# A minibinder on the surface of 3-hydroxyisobutyrate dehydrogenase

The starting design was a helical minibinder of 78 residues, lying across strands and helices of its target, an amniote 3-hydroxyisobutyrate dehydrogenase.

Target sequence: MFIVLKSVCSRAMASKTPVGFIGLGNMGNPMAKNLVKHGYPVIAYDVFPEACKEFQDLGAQVTDSPADVAERADRIITMLPSSPNAKEVYTGANGILKKVKKGSLLIDSSTIDPAVSKELAKAVEKMGAVFMDAPYFISFKK

Starting binder: MPKNWKKDFFYRLFRRYSEEEVEELFKKYPLSAFQEFFFLMLDSKIPIFTEEVKEKIMNAKSPEEVFKIVVKAVEESQ

The two are predicted to dock like this:
Amino acid sequence: MFIVLKSVCSRAMASKTPVGFIGLGNMGNPMAKNLVKHGYPVIAYDVFPEACKEFQDLGAQVTDSPADVAERADRIITMLPSSPNAKEVYTGANGILKKVKKGSLLIDSSTIDPAVSKELAKAVEKMGAVFMDAPYFISFKK
Amino acid sequence: MPKNWKKDFFYRLFRRYSEEEVEELFKKYPLSAFQEFFFLMLDSKIPIFTEEVKEKIMNAKSPEEVFKIVVKAVEESQ
């Protein structure tokens, strides 16, 4: 067990695994750019295609839906403007949960209703994935 | 005081989870999930965090230790 855990950490430091990023508005845009700057292959989606154009120019892969992001990345960050938008992105007809893989890590940095966040966490966990909420406790860019 | 860092950290998170609920997450999810979580958060939100902090997180032995490292690093960057 210890050897396996150390090997996983060493692999993570040697190369960057693809990361999905959904929500490229005012808050999400600089976060996704920082990931590109740190060498992560980014798989991007935003409901407004113009928001993705900048990332396509930076070499990020742009997809047509949250489900397509989930198909291509086992680590996904969401930065969304509202609770209804988050519900649609996760549980909608083309949402993350349609294609999320067991063992995936989903991180929601949105500022949404805590009850909705808990609902999403339960839905993600039923798919065998991990859900973590990160709205405030590492907001260092401010 | 140690409880202040924990209360402040979990107070922000606790608007969604009680301290007990967070402790259950520490038991439910593997250590590697917390390590990867903070690597992604640091690389997306805190571009000036040093490789020293990342090394400390990588060598942590529990989810609680990872959280303590991050909170301390945040406080020192203020």

The binder's helix 3 laid Phe34, Phe37, Leu40 and Met41 against a largely hydrophobic patch of strands, including target Val19, Ile77, Ile107, Met132 and Ala134. Along a charged edge, binder Arg16, Glu21 and Lys28 formed salt bridges with target Asp133, Lys118 and Glu125, respectively.

Every effect reported here was calculated from a predicted structure, and nothing was measured. Each step was made on, and compared with, the best design up to that point, called the parent sequence. All changes were in the binder.

## Helix 3 and the nearby loops

The first step put asparagine in place of Arg12, which grazed target Tyr136 from helix 1, and glycine in place of Leu40, which rested against target Val19, Tyr40, Arg75 and Ile107. The calculation strongly disfavored the pair, and no reliable binding position emerged. Glycine has no side chain and destabilizes helices, so position 40 was the likelier cause.

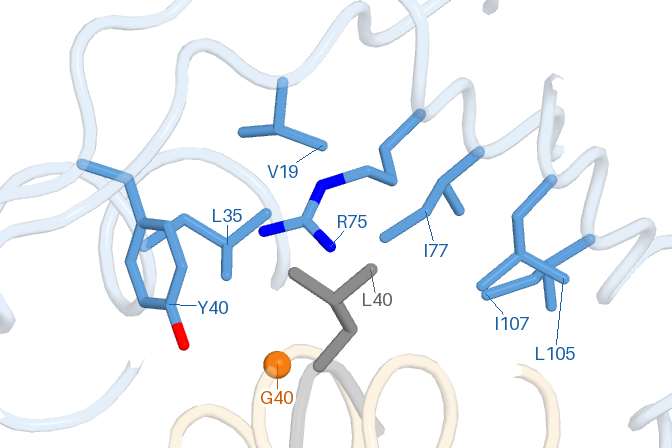
Glycine in place of Leu40 is overlaid on the parent's pose near target Val19, Tyr40 and Ile107, with the old residue gray, the new orange and the target's residues blue. These views use one predicted model apiece and draw its polar contacts as dashes; the text counts only contacts that most of the models share.

Step 2 combined glycine in place of Leu40 with lysine in place of Arg16, aspartate in place of Glu21 and alanine in place of Glu51. Arg16 and Glu21 had made salt bridges, while Glu51 had no lasting contact. This variant was predicted to bind much more weakly and could not be placed with confidence. The shared glycine pointed again to position 40, although shortening the charged side chains may also have mattered.

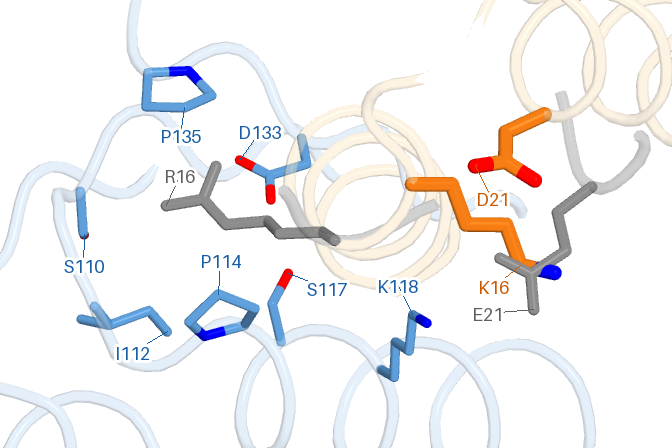
Lysine in place of Arg16 and aspartate in place of Glu21 are overlaid on the parent's pose near target Lys118 and Asp133.

Next came tryptophan in place of Ser44 and arginine in place of Lys45, at the end of helix 3. Both old residues touched target Met31, and the serine also met target Leu35 and Asn34. The changes were predicted to be tolerated, with no clear gain, and were not kept. Tryptophan reached target Met31, Leu35, Ile77 and Phe137, but arginine found no steady partner and binder Leu40 lost target Ile107. Gains and losses may have cancelled.

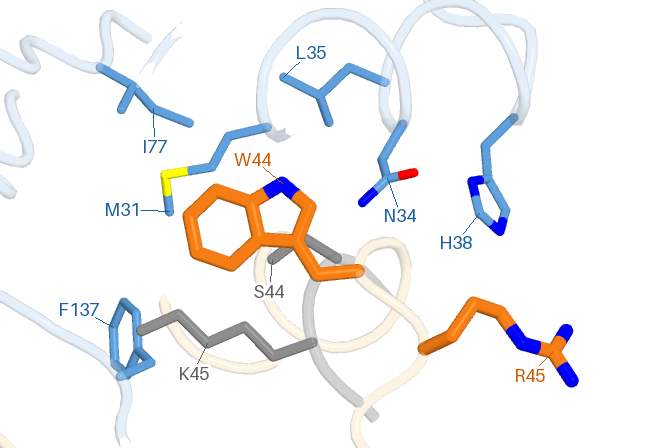
Tryptophan in place of Ser44 and arginine in place of Lys45 appear near target Met31 and Leu35, with the parent overlaid on the new pose.

Step 4 put tyrosine in place of Arg15, isoleucine in place of Phe37, leucine in place of Phe38 and lysine in place of Ile46. Arg15 had no regular partner, Phe37 covered target Ile107, Met132 and Ala134, and the other two touched target Phe137 and Ile138, respectively. The set was expected to hurt. Its placement was uncertain, perhaps because smaller side chains could not fill the space left by the rings.

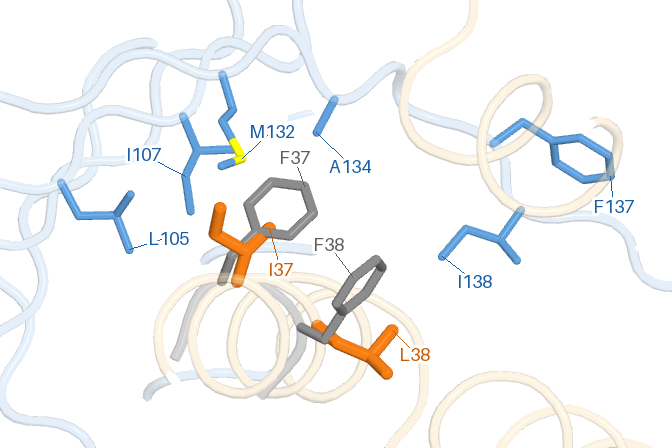
Isoleucine in place of Phe37 and leucine in place of Phe38 are shown with target Ile107, Met132 and Phe137.

Step 5 introduced glutamine in place of Arg16 and leucine in place of Met58, which touched target Cys9 from helix 4. Besides its salt bridge, the loop arginine had hydrogen-bonded to the backbone of target Ile112. Predicted binding was about the same, and the parent sequence stayed. Glutamine hydrogen-bonded to target Ser117 and lay against target Lys118 and Asp133, while leucine met target Met13. A positive charge at position 16 therefore seemed dispensable.

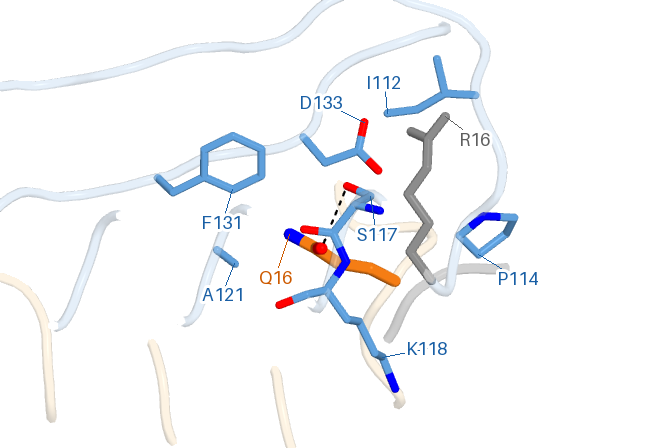
Glutamine in place of Arg16 is shown among target Ser117, Lys118 and Asp133.

Step 6 put glycine in place of Ile46, a loop residue lying against target Ile138, with arginine in place of Lys54 and aspartate in place of Glu64, neither in steady contact. The calculation favored this variant, and it became the parent sequence. Glycine only brushed target Asn34 and His38, the other two remained unengaged, and binder Lys45 lost target Met31. These contacts did not explain the gain, though a more flexible loop might have contributed.

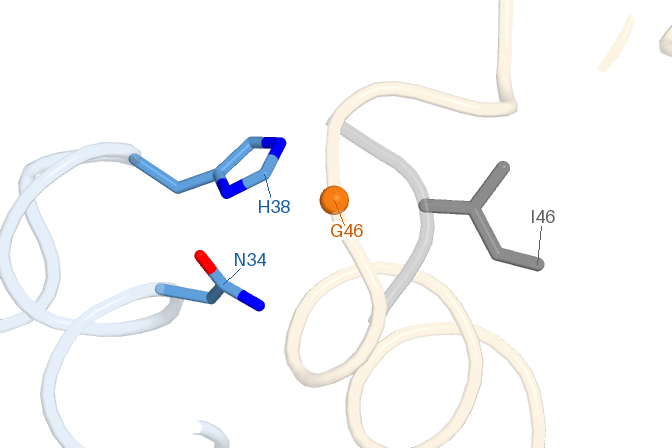
Glycine in place of Ile46 appears near target Asn34 and His38, with the earlier binder overlaid on the new pose.

## The charged edge and the hydrophobic strands

Step 7 brought glutamine in place of Leu13, which touched target Phe137, plus methionine in place of Glu21 and glutamate in place of Lys28, the helix 2 partners of target Lys118 and Glu125. The combination was predicted to be very damaging. Both salt bridges vanished, glutamine made only glancing contacts, and binder Phe34 came away from target Met132. Lost charge pairing, possibly with repulsion from target Glu125, was a plausible cause.

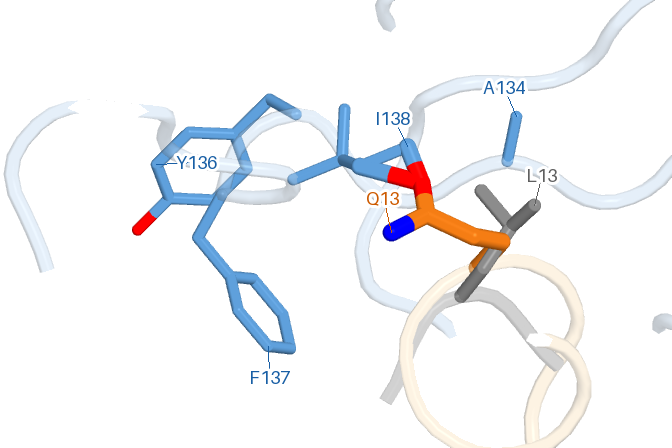
Glutamine in place of Leu13 is shown with target Ala134, Phe137 and Ile138.

Within helix 3, step 8 put leucine in place of Phe37, methionine in place of Leu40 and asparagine in place of Asp43. The first two had shared target Ile107, and the aspartate had hydrogen-bonded to target His38 and Tyr40. Much weaker binding was predicted, with no dependable arrangement of the complex. Each change was chemically mild, which suggested that this surface was sensitive to exact shape.

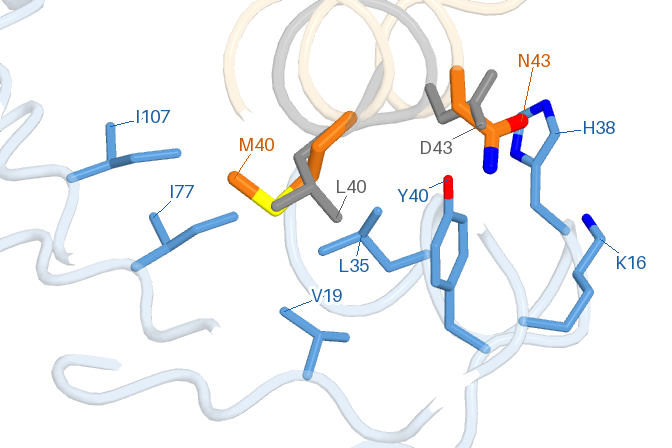
Methionine in place of Leu40 and asparagine in place of Asp43 are overlaid on the parent's pose near target His38, Tyr40 and Ile107.

Step 9 tried glutamate in place of Arg16, leucine in place of Phe34 and lysine back in place of Arg54. Arg16 had paired with target Asp133, Phe34 had leaned on target Met132, and Arg54 had no steady contact. The variant was disfavored by the calculation. The binder shifted, glutamate found no partner, leucine scarcely reached target Met132, and both helix 2 salt bridges broke. Repulsion between the glutamate and target Asp133 may have driven the movement.

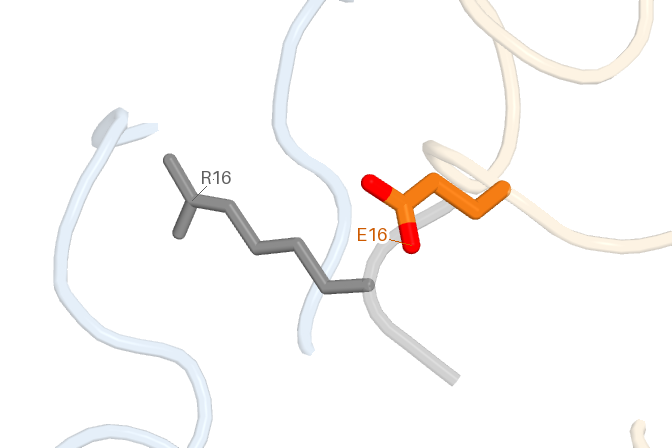
Glutamate in place of Arg16 is shown with the parent overlaid on the new pose and no target residue near enough to draw.

Step 10 put isoleucine in place of Arg12, leucine in place of Arg16, methionine in place of Tyr29 and tyrosine in place of Lys45. Arg12 and Lys45 had little contact, but Arg16 held target Asp133, and the loop residue Tyr29 hydrogen-bonded to target Glu125 and the backbone of target Phe131. These changes were expected to hurt greatly, and the binder's position became uncertain. Leucine and methionine could not replace those polar interactions, which probably contributed.

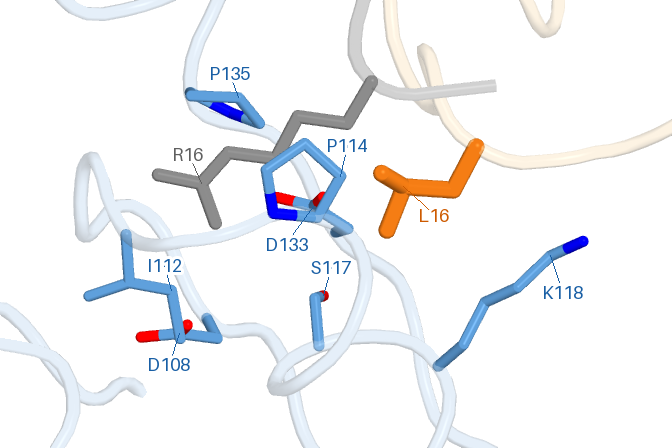
Leucine in place of Arg16 is shown with target Pro114, Lys118 and Asp133.

Step 11 placed aspartate in place of Leu13, lysine in place of Glu21, glutamate in place of Phe37 and threonine in place of Met41. Glu21 had paired with target Lys118, while the others covered nonpolar groups including target Ile77, Ile107 and Phe137. The calculation heavily disfavored the result and gave no trustworthy pose. Burying acids against hydrophobic surface and facing lysine with lysine were both likely to be costly.

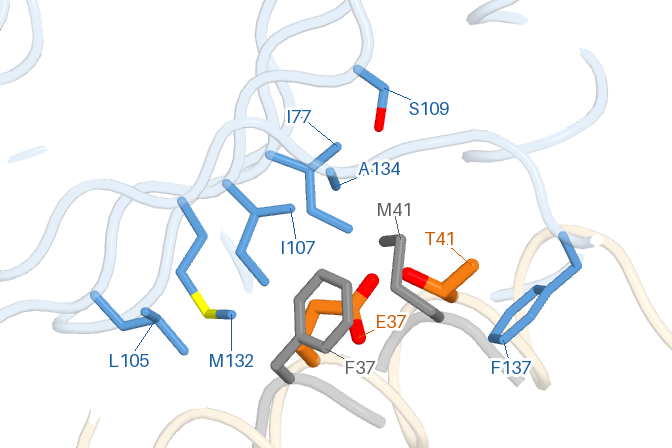
Glutamate in place of Phe37 and threonine in place of Met41 appear with target Ile77, Ile107 and Met132.

Step 12 paired alanine in place of Leu40, then touching target Tyr40, Arg75 and Ile107, with phenylalanine in place of Gly46, which skimmed target Asn34 and His38. The design was predicted to bind far more weakly and had no well-defined placement. Since alanine suits helices, lost bulk at position 40 offered an explanation common to alanine and glycine, although the new ring could also have crowded the loop.

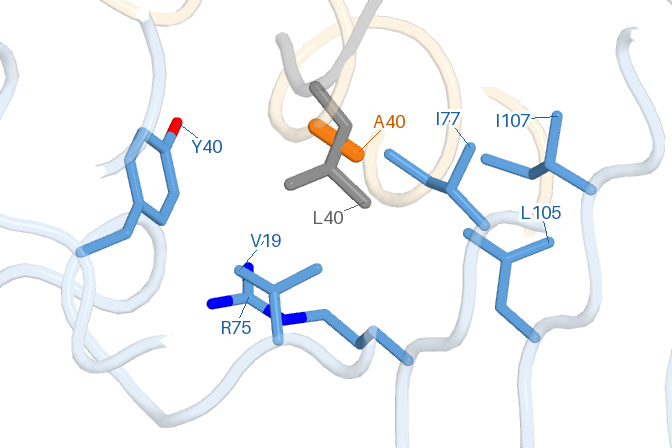
Alanine in place of Leu40 is overlaid on the parent's pose near target Tyr40, Arg75 and Ile107.

## Helix 1 and the central contacts

Step 13 put phenylalanine in place of Leu13, asparagine in place of Arg16, isoleucine in place of Phe39 and glutamine in place of Lys45. The first two had engaged target Phe137 and Asp133, respectively, and the others made only faint contacts. The set was predicted to be advantageous, and all of it was carried forward. Asparagine hydrogen-bonded to target Asp133 and lay against target Pro114, while the other new residues touched lightly. A compact polar group may have suited this loop, but its effect was not isolated.

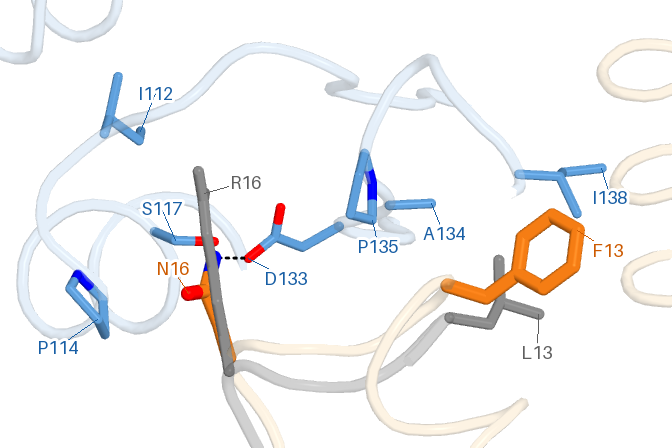
Asparagine in place of Arg16 and phenylalanine in place of Leu13 appear near target Pro114, Asp133 and Pro135.

Step 14 brought serine in place of Tyr29, leucine in place of Phe37, asparagine in place of Asp43 and asparagine in place of Pro47. Their old partners included, in order, target Glu125, Ala134, Tyr40 and, marginally, His38. The calculation strongly disfavored this variant. Serine made no steady contact, leucine kept target Ile107 and Met132 but lost Ala134, and binder Asn47 was unengaged. Binder Asn43 preserved the hydrogen bonds, so the missing aromatic rings seemed the likelier cause.

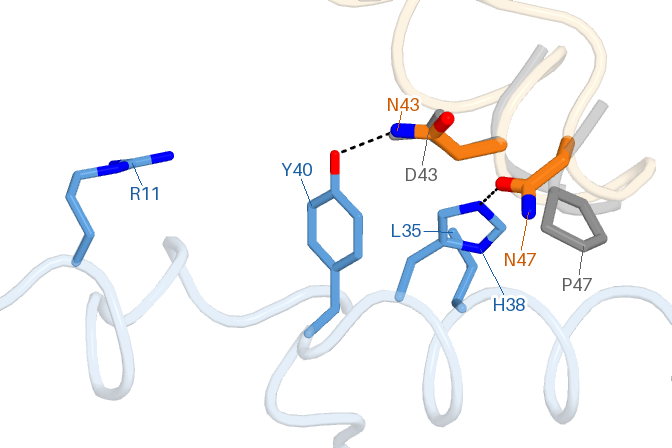
Asparagines in place of Asp43 and Pro47 are shown with target His38 and Tyr40.

Step 15 tested lysine in place of Arg12 and glutamine in place of Phe13, both lightly touching target Pro135, with leucine in place of Phe34, the partner of target Met132. Binding was predicted to be weaker. Glutamine gained hydrogen bonds to the backbone of target Tyr136 and Phe137, but leucine again hardly reached target Met132. The new polar bonds apparently did not repay the loss of hydrophobic contact.

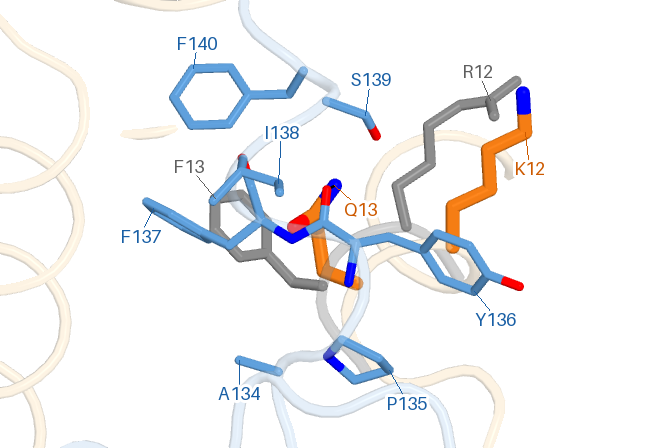
Glutamine in place of Phe13 and lysine in place of Arg12 appear with target Pro135, Tyr136 and Phe137.

Step 16 put tyrosine in place of Phe9, which met target Phe140 from helix 1, and isoleucine in place of Leu40, which met target Val19, Tyr40 and Arg75. This design was predicted to bind more tightly and became the parent sequence. Isoleucine kept the same partners and the new tyrosine had no steady contact, while binder Lys28 and Tyr29 gained packing against target Glu125, Phe131 and Met132. Either change might have let the binder settle more closely.

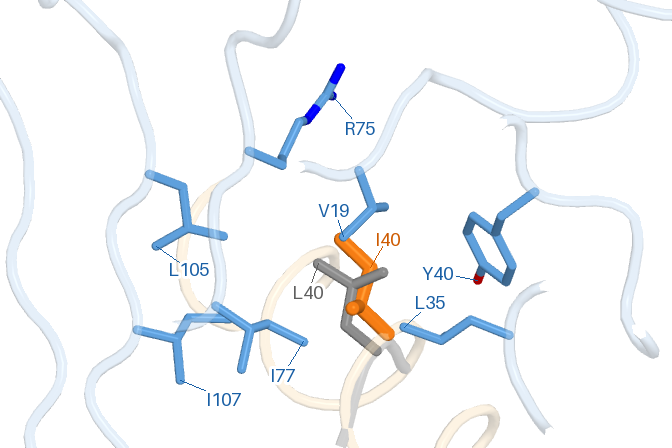
Isoleucine in place of Leu40 is shown among target Val19, Tyr40 and Arg75.

Step 17 introduced lysine in place of Tyr17, a loop residue against target Lys118 and Asp133, and valine in place of Met41, which spanned target Ile77 and Ile107. The pair was expected to hurt and was dropped. Lysine formed a salt bridge with target Asp133, but binder Asn16 lost that partner and binder Glu21 lost its own bridge. Valine no longer reached target Ile77. Competition for the aspartate and reduced hydrophobic reach were both possible reasons.

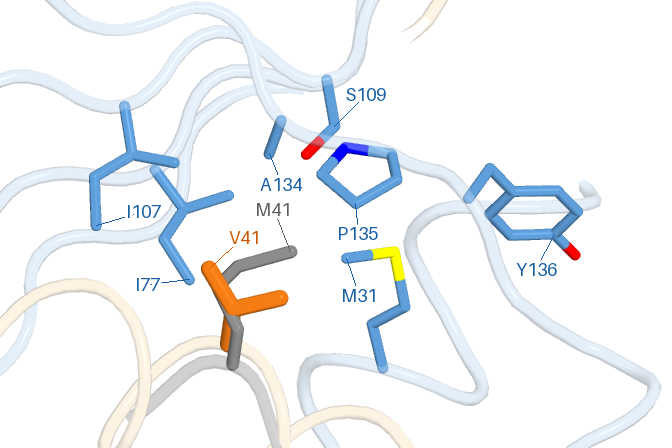
Valine in place of Met41 is shown with target Ile77 and Ile107.

## The interface as a whole

The best design came from step 16, and the calculation favored it greatly over the start. It carried Tyr9, Phe13, Asn16, Ile39, Ile40, Gln45, Gly46, Arg54 and Asp64. Its interface was confidently predicted, with binder Phe13 now against target Phe140, although binder Arg54 lay near the like charge of target Lys16.

Final binder: MPKNWKKDYFYRFFRNYSEEEVEELFKKYPLSAFQEFFIIMLDSQGPIFTEEVREKIMNAKSPDEVFKIVVKAVEESQ

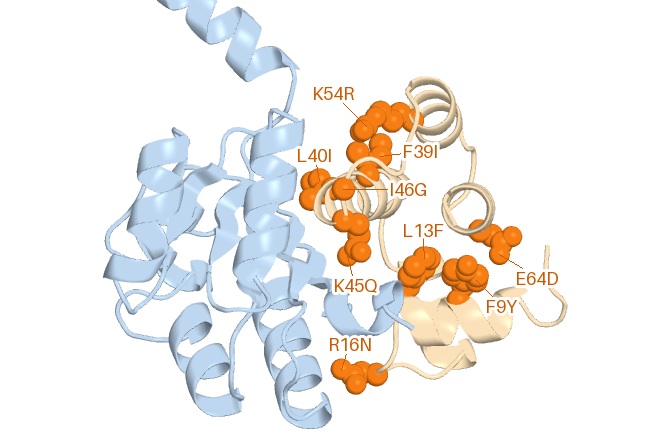
The final complex shows the target in pale blue and the binder in pale orange, with side chains that differ from the start as orange spheres.

The predictions favored a substantial hydrophobic face on binder helix 3: phenylalanine at 34 and 37, isoleucine or leucine at 40, and methionine at 41. Around it, they favored designs with a hydrophobic residue at binder position 13, tyrosines at 17 and 29, and glycine at 46. Favored designs also kept binder Glu21 and Lys28 opposite target Lys118 and Glu125, and binder Asp43 beside target His38 and Tyr40. Binder position 16 suited a hydrogen-bond donor near target Asp133, whether asparagine, glutamine or arginine.

Because changes came in groups, these assignments remained inferences. The predictions argued against shrinking or charging the hydrophobic face, removing its aromatic rings, and placing acids opposite target Asp133 or Glu125. An added polar contact was not enough to improve predicted binding when existing contacts were lost with it.